The surface covered by this nanobody lay mainly on the β-strands and connecting loops of its target, a peptide deformylase from Bacillota, with helices along one side. It mixed exposed hydrophobic side chains with charged ones of both signs.

Target sequence: MAIRDIVKDGDPLLRKHSRDVDKFDGKLHALLNDMLQTMRIADGVGIAAPQVGILRKAVICELEVEGSEEGEILEMINPVITAKSGEQVGMEGCLSVPGKHCEVLRPEKVSVEFQDRFGAKHSRTFVGFNAVVASHEIDHLSGILFYDKEVKEGK

Starting nanobody sequence: QVQLQESGGGLVQAGGSLRLSCAGSGRTSSFGLMAWFRQAPGKEREFVSSIYLADGSAVYRDSVKGRFTIARDNAANAVYLQMNSLKPEDTAVYYCAALDSRTGEYYWGQGTQVTVSS

Predicted complex (target, then binder):
């Protein structure tokens, strides 16, 4: 498990499309463990593989869990948003864009199909803050940064 | 120390049922995903089922869908595998696994033998 350098805004790598993960092996697991440690040291609630310089479709989210003080650490590999509904506006920031925070428009609810680290396929639906975190991290896999969706004053 | 202990294996006739249990002990609050794998003699270990402990969502390999059900008991830090309509091809050593979602470490149990006779 190692800390990786976080790629910063201005680097064209953050604008590239990530590739599917096709091998669910020790290399993937090491990447995920490094991403997790990097996210935790940086005090983030999400991280995508492009942010550590790897153009693969892998994200980690720390999600709120009803009735629990601890969040859920969820790994999503090859995630695809399959449904969206509602709207919400919230303040977002990003480990790759230090010092910037802005209001961003997101769906209130998102449904995602993804694989776990062993390649088993799952489907989950996220609401509220969890929908924000999932949407934010999945956008990185298509080279989209949160401020691309900034809500300007006056709408 | 994190430890996983499987139980509930044994010999059963085809068409019968067994319920496997996997209990975790030690620091278990960080477990996010628990799973069952199996390995028949001369075969590679294969995925059977998994469950996310936060919301109970579960998945199954195609060959066991409708026959096996995975369930969680978060208070007991345990998962169960109810195996119905057992077939001889289900014969294997069944292993429990748990992912510590905060460290990325996986823990494996010692395995429990399931033998389905025709």
């Amino acid at each position: 498990m190692a800390i990786r350098d976080i790629v910063k805004d201005g680097d064209p790598l953050l604008r590239k499309h990530s590739r599917d993960v096709d091998k669910f092996d020790g290399k993937l697991h090491a990447l995920l463990n490094d991403m997790l440690q990097t996210m935790r040291i940086a005090d983030g609630v999400g991280i995508a593989a492009p942010q550590v310089g790897i153009l693969r479709k892998a994200v980690i989210c720390e999600l709120e869990v009803e009735g629990s003080e601890e969040g859920e650490i969820l790994e999503m590999i090859n995630p695809v948003i399959t449904a969206k509904s509602g709207e919400q506006v919230g303040m977002e920031g990003c480990l790759s864009v230090p010092g910037k925070h802005c209001e961003v428009l997101r769906p209130e609810k998102v449904s995602v199909e993804f694989q776990d680290r062993f390649g088993a396929k799952h489907s989950r639906t996220f609401v509220g803050f969890n929908a924000v975190v999932a949407s934010h991290e999945i956008d990185h896999l298509s080279g989209i940064l949160f401020y691309d969706k900034e809500v300007k004053e006056g709408k | 120390q994190v430890q996983l202990q499987e139980s509930g294996g044994g010999l059963v006739q085809a068409g019968g049922s067994l319920r496997l249990s996997c209990a975790g002990s030690g620091r278990t609050s960080s477990f996010g995903l628990m799973a069952w794998f199996r390995q028949a003699p001369g075969k590679e270990r294969e995925f059977v089922s998994s469950i996310y402990l936060a919301d109970g969502s579960a998945v199954y390999r195609d060959s066991v869908k409708g026959r096996f059900t995975i369930a969680r008991d978060n208070a007991a830090n345990a998962v169960y595998l109810q195996m119905n309509s057992l077939k001889p091809e289900d014969t294997a050593v069944y292993y429990c696994a748990a992912l510590d979602s905060r460290t990325g470490e996986y823990y494996w149990g010692q395995g429990t033998q399931v033998t389905v006779s025709s």

Residues are numbered sequentially along each chain, without an antibody numbering scheme. All structures, and every judgment of whether a change helped or harmed binding, came from computation rather than measurement.

At the start, the binder's CDR2 loop lay across the target's strands, its CDR3 reached from target Ile73 to the loop bearing Arg117 and Phe118, and its framework residues Phe37 and Phe47 rested on target Phe118 and Ala120. Each variant was made from the best design so far and compared with it.

With tyrosine 52 changed to phenylalanine in CDR2, the binder was predicted to bind much less strongly. The tyrosine had nestled against target Leu74, Phe114 and His122, whereas the variant could not be placed reliably. Only a hydroxyl had been removed, which suggests that this group mattered, although the contacts showed no hydrogen bond to explain why.

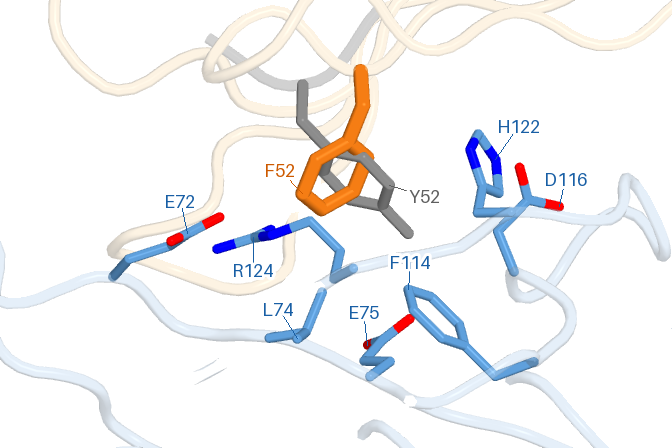
Tyrosine 52 to phenylalanine near target Leu74, Phe114 and His122, with the old side chain gray, the new one orange and target residues blue. Throughout, dashed lines are the polar contacts of just the one model drawn; the description keeps to bonds found in a majority of the models.

For tyrosine 106 to aspartate in CDR3, the computed verdict was strongly stabilizing. The ring had lain against target Arg117 and Phe118, while the aspartate only grazed Phe118. Lost packing hardly explains a gain, but a negative charge near Arg117 may have been favorable even without a salt bridge in this model. The variant became the best design so far.

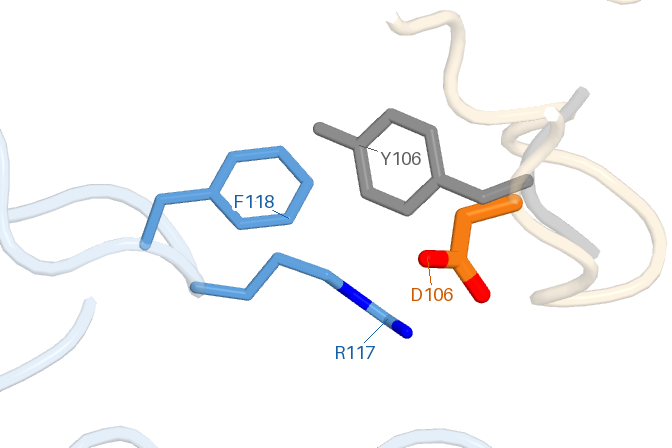
Tyrosine 106 to aspartate, beside target Arg117 and Phe118.

Changing arginine 102 to leucine in CDR3 was expected to weaken binding. The arginine had formed a salt bridge with target Glu62, hydrogen-bonded to the Gly71 backbone and leaned on Ile73. Leucine, shorter and nonpolar, merely brushed target Leu36, Arg40 and Ile73, and the binder's neighboring Ser101 lost its hold on Ile73 too. The arginine stayed.

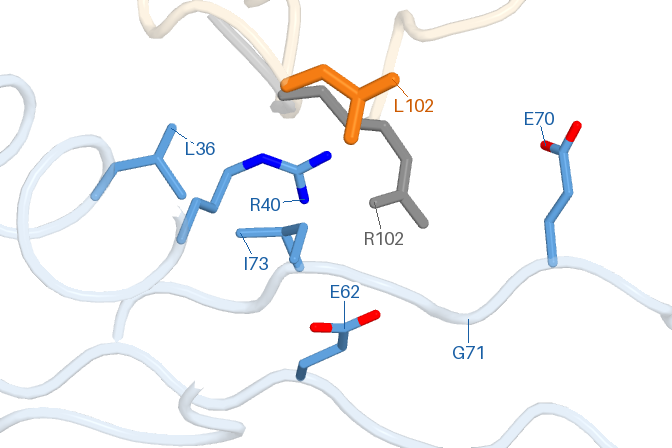
Arginine 102 to leucine, among target Arg40, Glu62, Gly71 and Ile73.

In silico, affinity fell sharply when aspartate 55 to leucine in CDR2 was combined with arginine 102 to phenylalanine. Leu55 still lay against target Arg124 but could not form the aspartate's salt bridge. Phe102 traded the arginine's contacts for packing on target Arg40. Charge pairing was lost in both loops, so the cost could not be assigned to either alone.

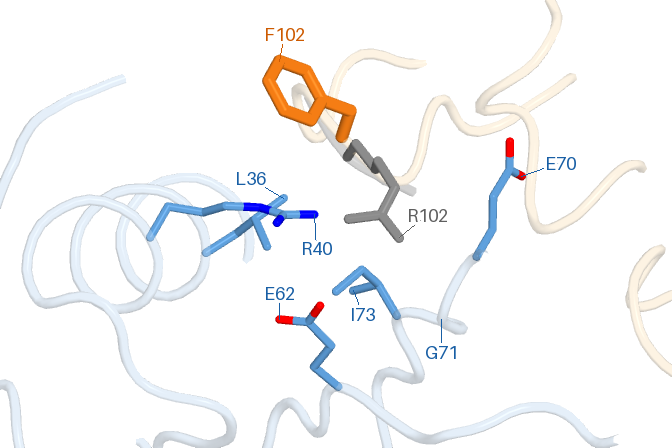
Arginine 102 to phenylalanine, with target Arg40, Glu62, Gly71 and Ile73.

Serine 57 to isoleucine, in CDR2, was flagged as lowering predicted affinity. The serine had only skimmed target Arg124, and the isoleucine found no lasting contact. So small a change at the interface left the decline largely unexplained.

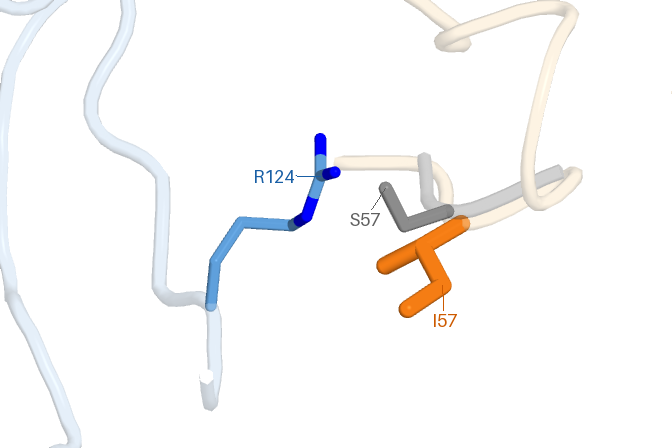
Serine 57 to isoleucine, near target Arg124.

Calculations indicated that serine 30 to glycine in CDR1, together with threonine 103 to asparagine in CDR3, favored complex formation. Position 30 had no steady contact before or after, and position 103 remained at the fringe of target Met1 and Leu36. The differences appeared elsewhere: binder Asp106 gained a hydrogen bond to target His29 and a salt bridge with Arg117, binder Trp108 settled against Phe118, and binder Gly104 lost its backbone hydrogen bond to Arg117. The pair may have let CDR3 sit differently, and both substitutions were carried forward.

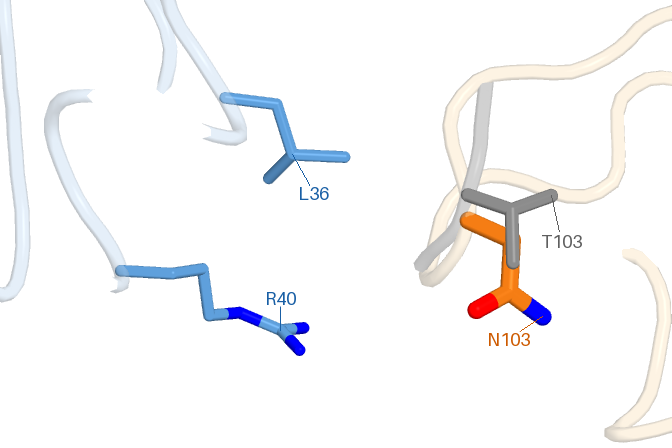
Threonine 103 to asparagine, near target Leu36 and Arg40.

Bearing tyrosine 52 to tryptophan and asparagine 103 to serine, the binder was modelled as binding far more weakly. No dependable pose remained. Tyr52 had been touching target Leu74, His122 and Arg124, while Asn103 was peripheral. That made the larger ring the likelier cause, though the pairing left this unproven.

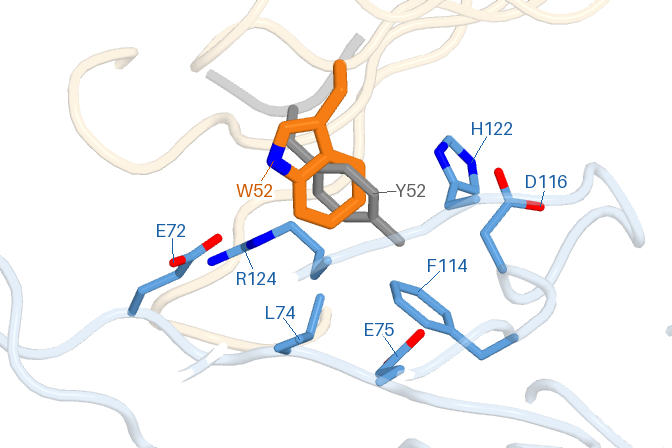
Tyrosine 52 to tryptophan, among target Leu74, Phe114, His122 and Arg124.

Serine 50 to histidine, at the start of CDR2, with aspartate 106 to glutamate was computed to stabilize the complex. The small serine had scarcely reached target Asp116, Ala120 and His122, whereas histidine hydrogen-bonded to Asp116 and packed against Phe118 and Ala120. Glutamate kept the bonds to target His29 and Arg117 and, being one methylene longer, also rested on Phe118. Either could have helped by filling space while satisfying polar partners, and both entered the best design so far.

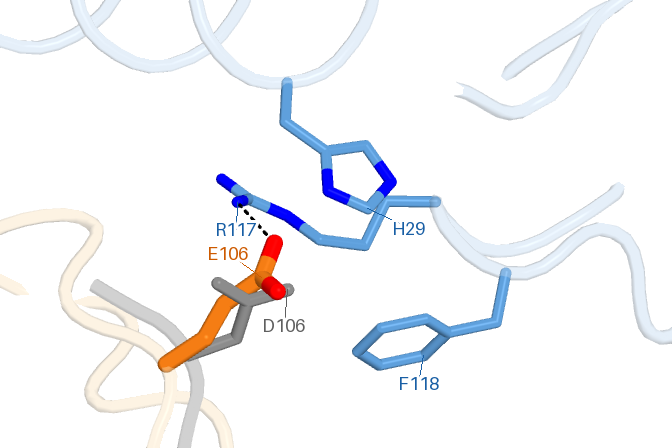
Aspartate 106 to glutamate, with target His29, Arg117 and Phe118.

By prediction, leucine 33 to valine in CDR1 plus leucine 99 to phenylalanine in CDR3 made binding much weaker. Leu33 had lain against target Asp116 and Phe118, and Leu99 against Arg117. The variant had no trustworthy placement. Shortening one side chain and enlarging the other may have spoiled the fit around this target loop.

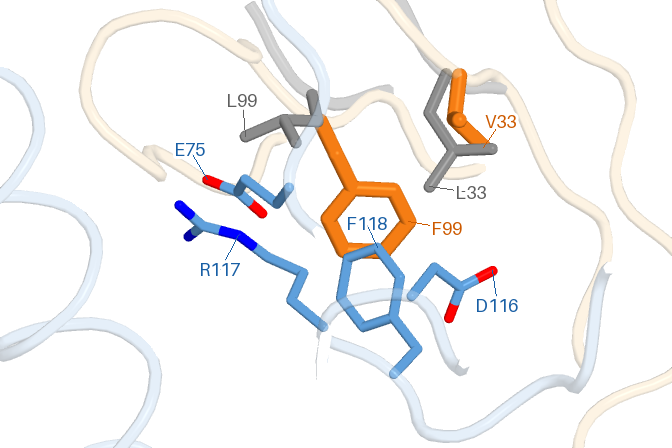
Leucine 33 to valine and leucine 99 to phenylalanine, laid onto the earlier design's pose near target Asp116, Arg117 and Phe118.

With glycine 104 to tryptophan and glutamate 106 to tyrosine, both in CDR3, calculated affinity dropped steeply, and the binder's position became uncertain. By then the Gly104 backbone had been hydrogen-bonding to target Asn33, so a bulky ring there might have crowded the helix. Tyrosine also removed the charge that had paired with target Arg117.

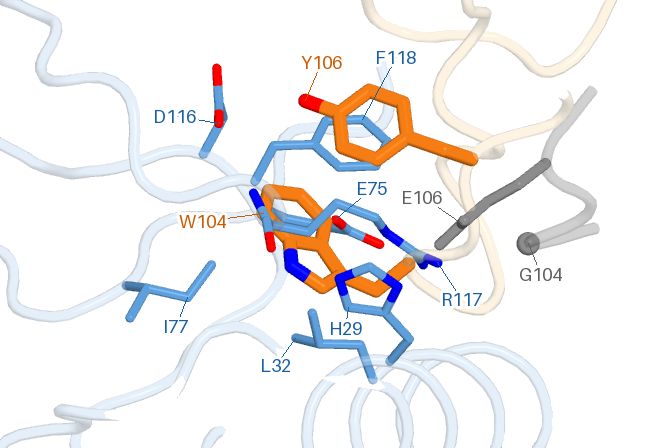
Glycine 104 to tryptophan and glutamate 106 to tyrosine, laid onto the earlier design's pose near target His29, Arg117 and Phe118.

Histidine 50 to tryptophan with glycine 104 to leucine registered a large fall in expected affinity. No convincing complex emerged to replace the one in which His50 bonded to target Asp116 and Gly104 to Asn33. Both substitutions added bulk where the chains already met closely, and either might have caused crowding.

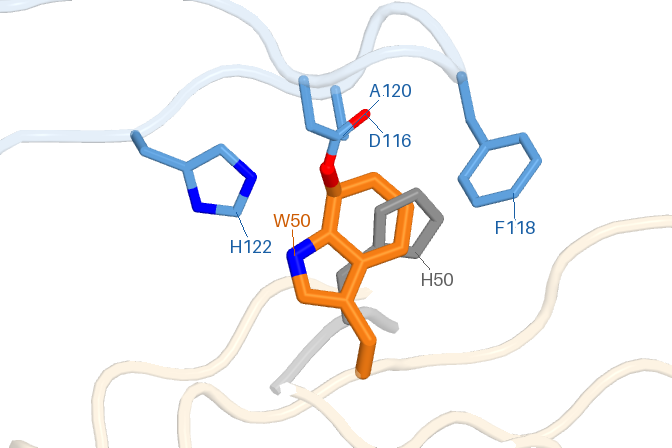
Histidine 50 to tryptophan, with target Asp116, Phe118, Ala120 and His122.

The calculations indicated that aspartate 55 to phenylalanine strongly disfavored complex formation. The ring made contact with target Glu72 and Arg124, but the salt bridge to Arg124 was gone. Because this substitution stood alone, it offered the clearest evidence that nonpolar packing was a poor exchange for that charge pair.

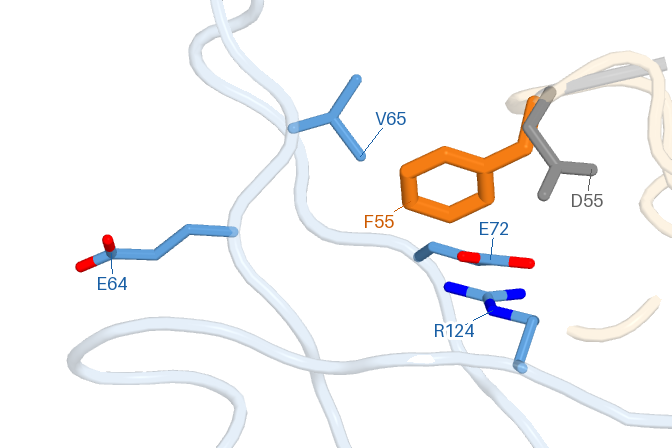
Aspartate 55 to phenylalanine, beside target Glu72 and Arg124.

Carrying leucine 33 to isoleucine and, in CDR3, serine 101 to tyrosine, the binder was predicted to hold the target far less tightly. The contacts of Leu33 with target Asp116 and Phe118, and of Ser101 with Ile73, gave way to an unresolved pose. Isoleucine, like valine, branches next to the backbone and may have fitted poorly, or the tyrosine may have been too large.

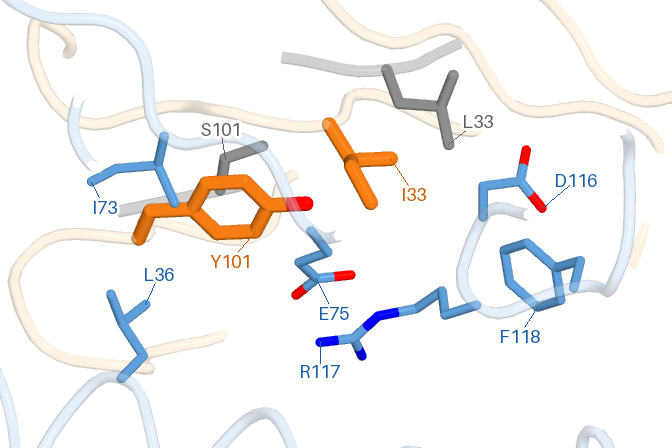
Serine 101 to tyrosine and leucine 33 to isoleucine, near target Ile73, Asp116 and Phe118.

Alanine 54 to tyrosine in CDR2 with arginine 102 to tyrosine was computed to be strongly destabilizing. Tyr54 lay on target Glu72, as the alanine had. In the best design so far, Arg102 no longer paired with target Glu62, but lay against Glu70 and Ile73, bonded to the Gly71 backbone and sat near the like-charged Arg40. Tyr102 kept the Gly71 and Ile73 contacts and gave up Glu70 for packing and a backbone hydrogen bond with Arg40, while binder Tyr52 lost contact with target Phe114. These mixed changes did not readily explain so large a decline.

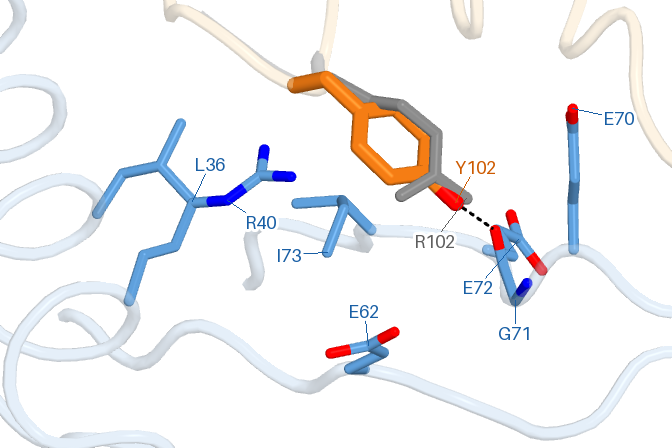
Arginine 102 to tyrosine, among target Arg40, Glu70, Gly71 and Ile73.

Aspartate 55 to lysine together with asparagine 103 to glutamate was expected to make binding weaker. Lysine lay against target Arg124, putting a positive charge where the salt bridge had been, while Glu103 stayed at the margin of target Met1 and Leu36. The lost pairing was the likelier cause, although the contacts did not show why the decline was milder than with phenylalanine.

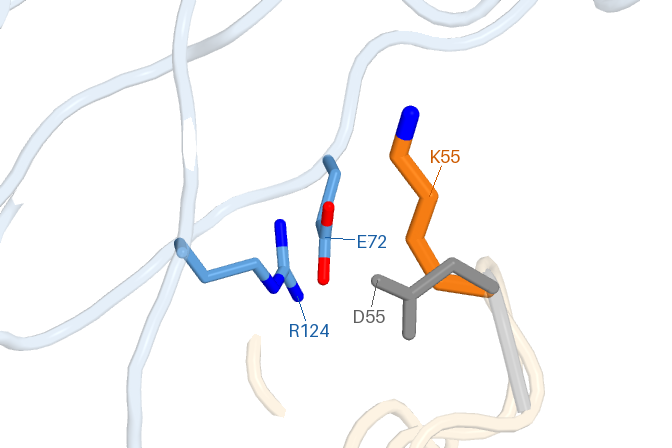
Aspartate 55 to lysine, near target Glu72 and Arg124.

For tyrosine 52 to leucine combined with leucine 99 to aspartate, modelled affinity was far below that of the best design so far, and no credible pose was found. The first removed the ring that had spanned target Leu74, Phe114, His122 and Arg124. The second offered target Arg117 an opposite charge in place of packing, but any benefit or harm from that could not be separated out.

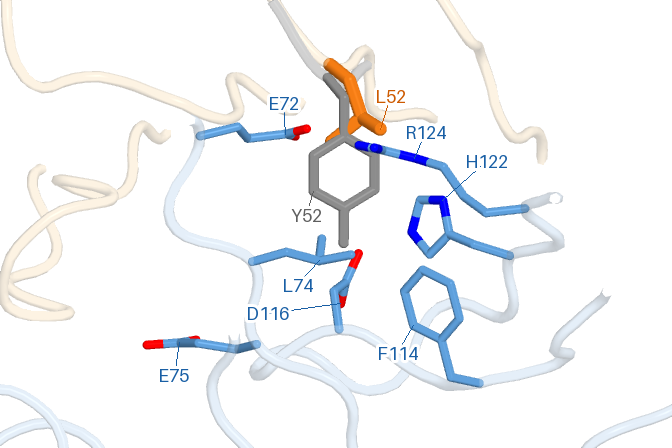
Tyrosine 52 to leucine, laid onto the earlier design's pose among target Leu74, Phe114, His122 and Arg124.

Glutamate 106 to leucine was flagged for a large loss of predicted affinity, with the binder's placement left in doubt. Leucine could in principle have packed on target Phe118, but could supply neither the hydrogen bond to His29 nor the salt bridge with Arg117. As a lone substitution, it supported the inference that this site preferred an acid.

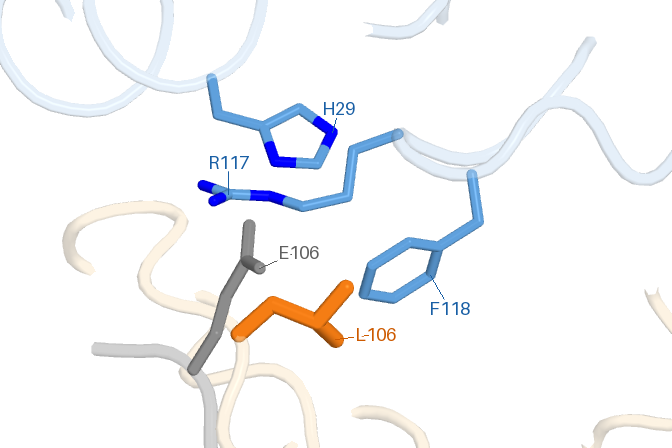
Glutamate 106 to leucine, with target His29, Arg117 and Phe118.

The best design overall therefore carried serine 30 to glycine, serine 50 to histidine, threonine 103 to asparagine and tyrosine 106 to glutamate. It had a confidently modelled interface and was predicted to bind much more strongly than the starting nanobody.

Final nanobody sequence: QVQLQESGGGLVQAGGSLRLSCAGSGRTSGFGLMAWFRQAPGKEREFVSHIYLADGSAVYRDSVKGRFTIARDNAANAVYLQMNSLKPEDTAVYYCAALDSRNGEEYWGQGTQVTVSS

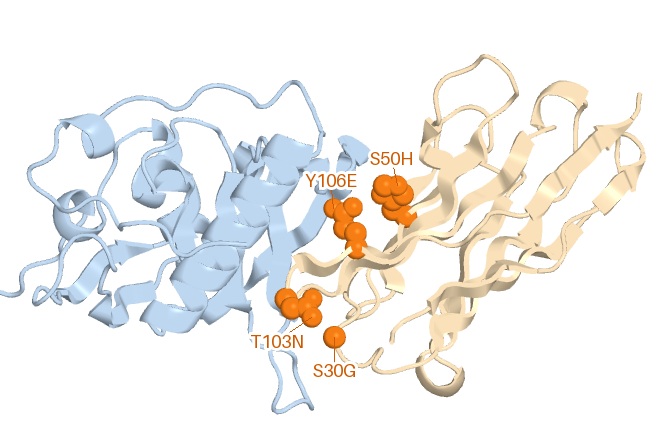
The whole final complex, with the target pale blue, the binder pale orange and side chains that differ from the start as orange spheres.

For this target, the predictions favored acidic binder residues facing its arginines: aspartate at position 55 for Arg124, and glutamate or aspartate at 106 for Arg117 and His29. They favored tyrosine at binder position 52, over target Leu74, Phe114 and His122, where even phenylalanine fell far short. Arginine at binder position 102, reaching the target's Gly71 backbone and Ile73, fared better than any replacement tried.

Around target Asp116 to Ala120, the preferred design used leucines at 33 and 99, the framework phenylalanines at 37 and 47, and a histidine at 50 that both packed and hydrogen-bonded. It kept small residues at 54, 101 and 104, though these preferences, like those at 33, 50 and 99, rested on paired substitutions. Above all, the predictions argued against trading the acids for hydrophobic side chains, altering the binder's Tyr52, or adding bulky rings where the chains already met closely.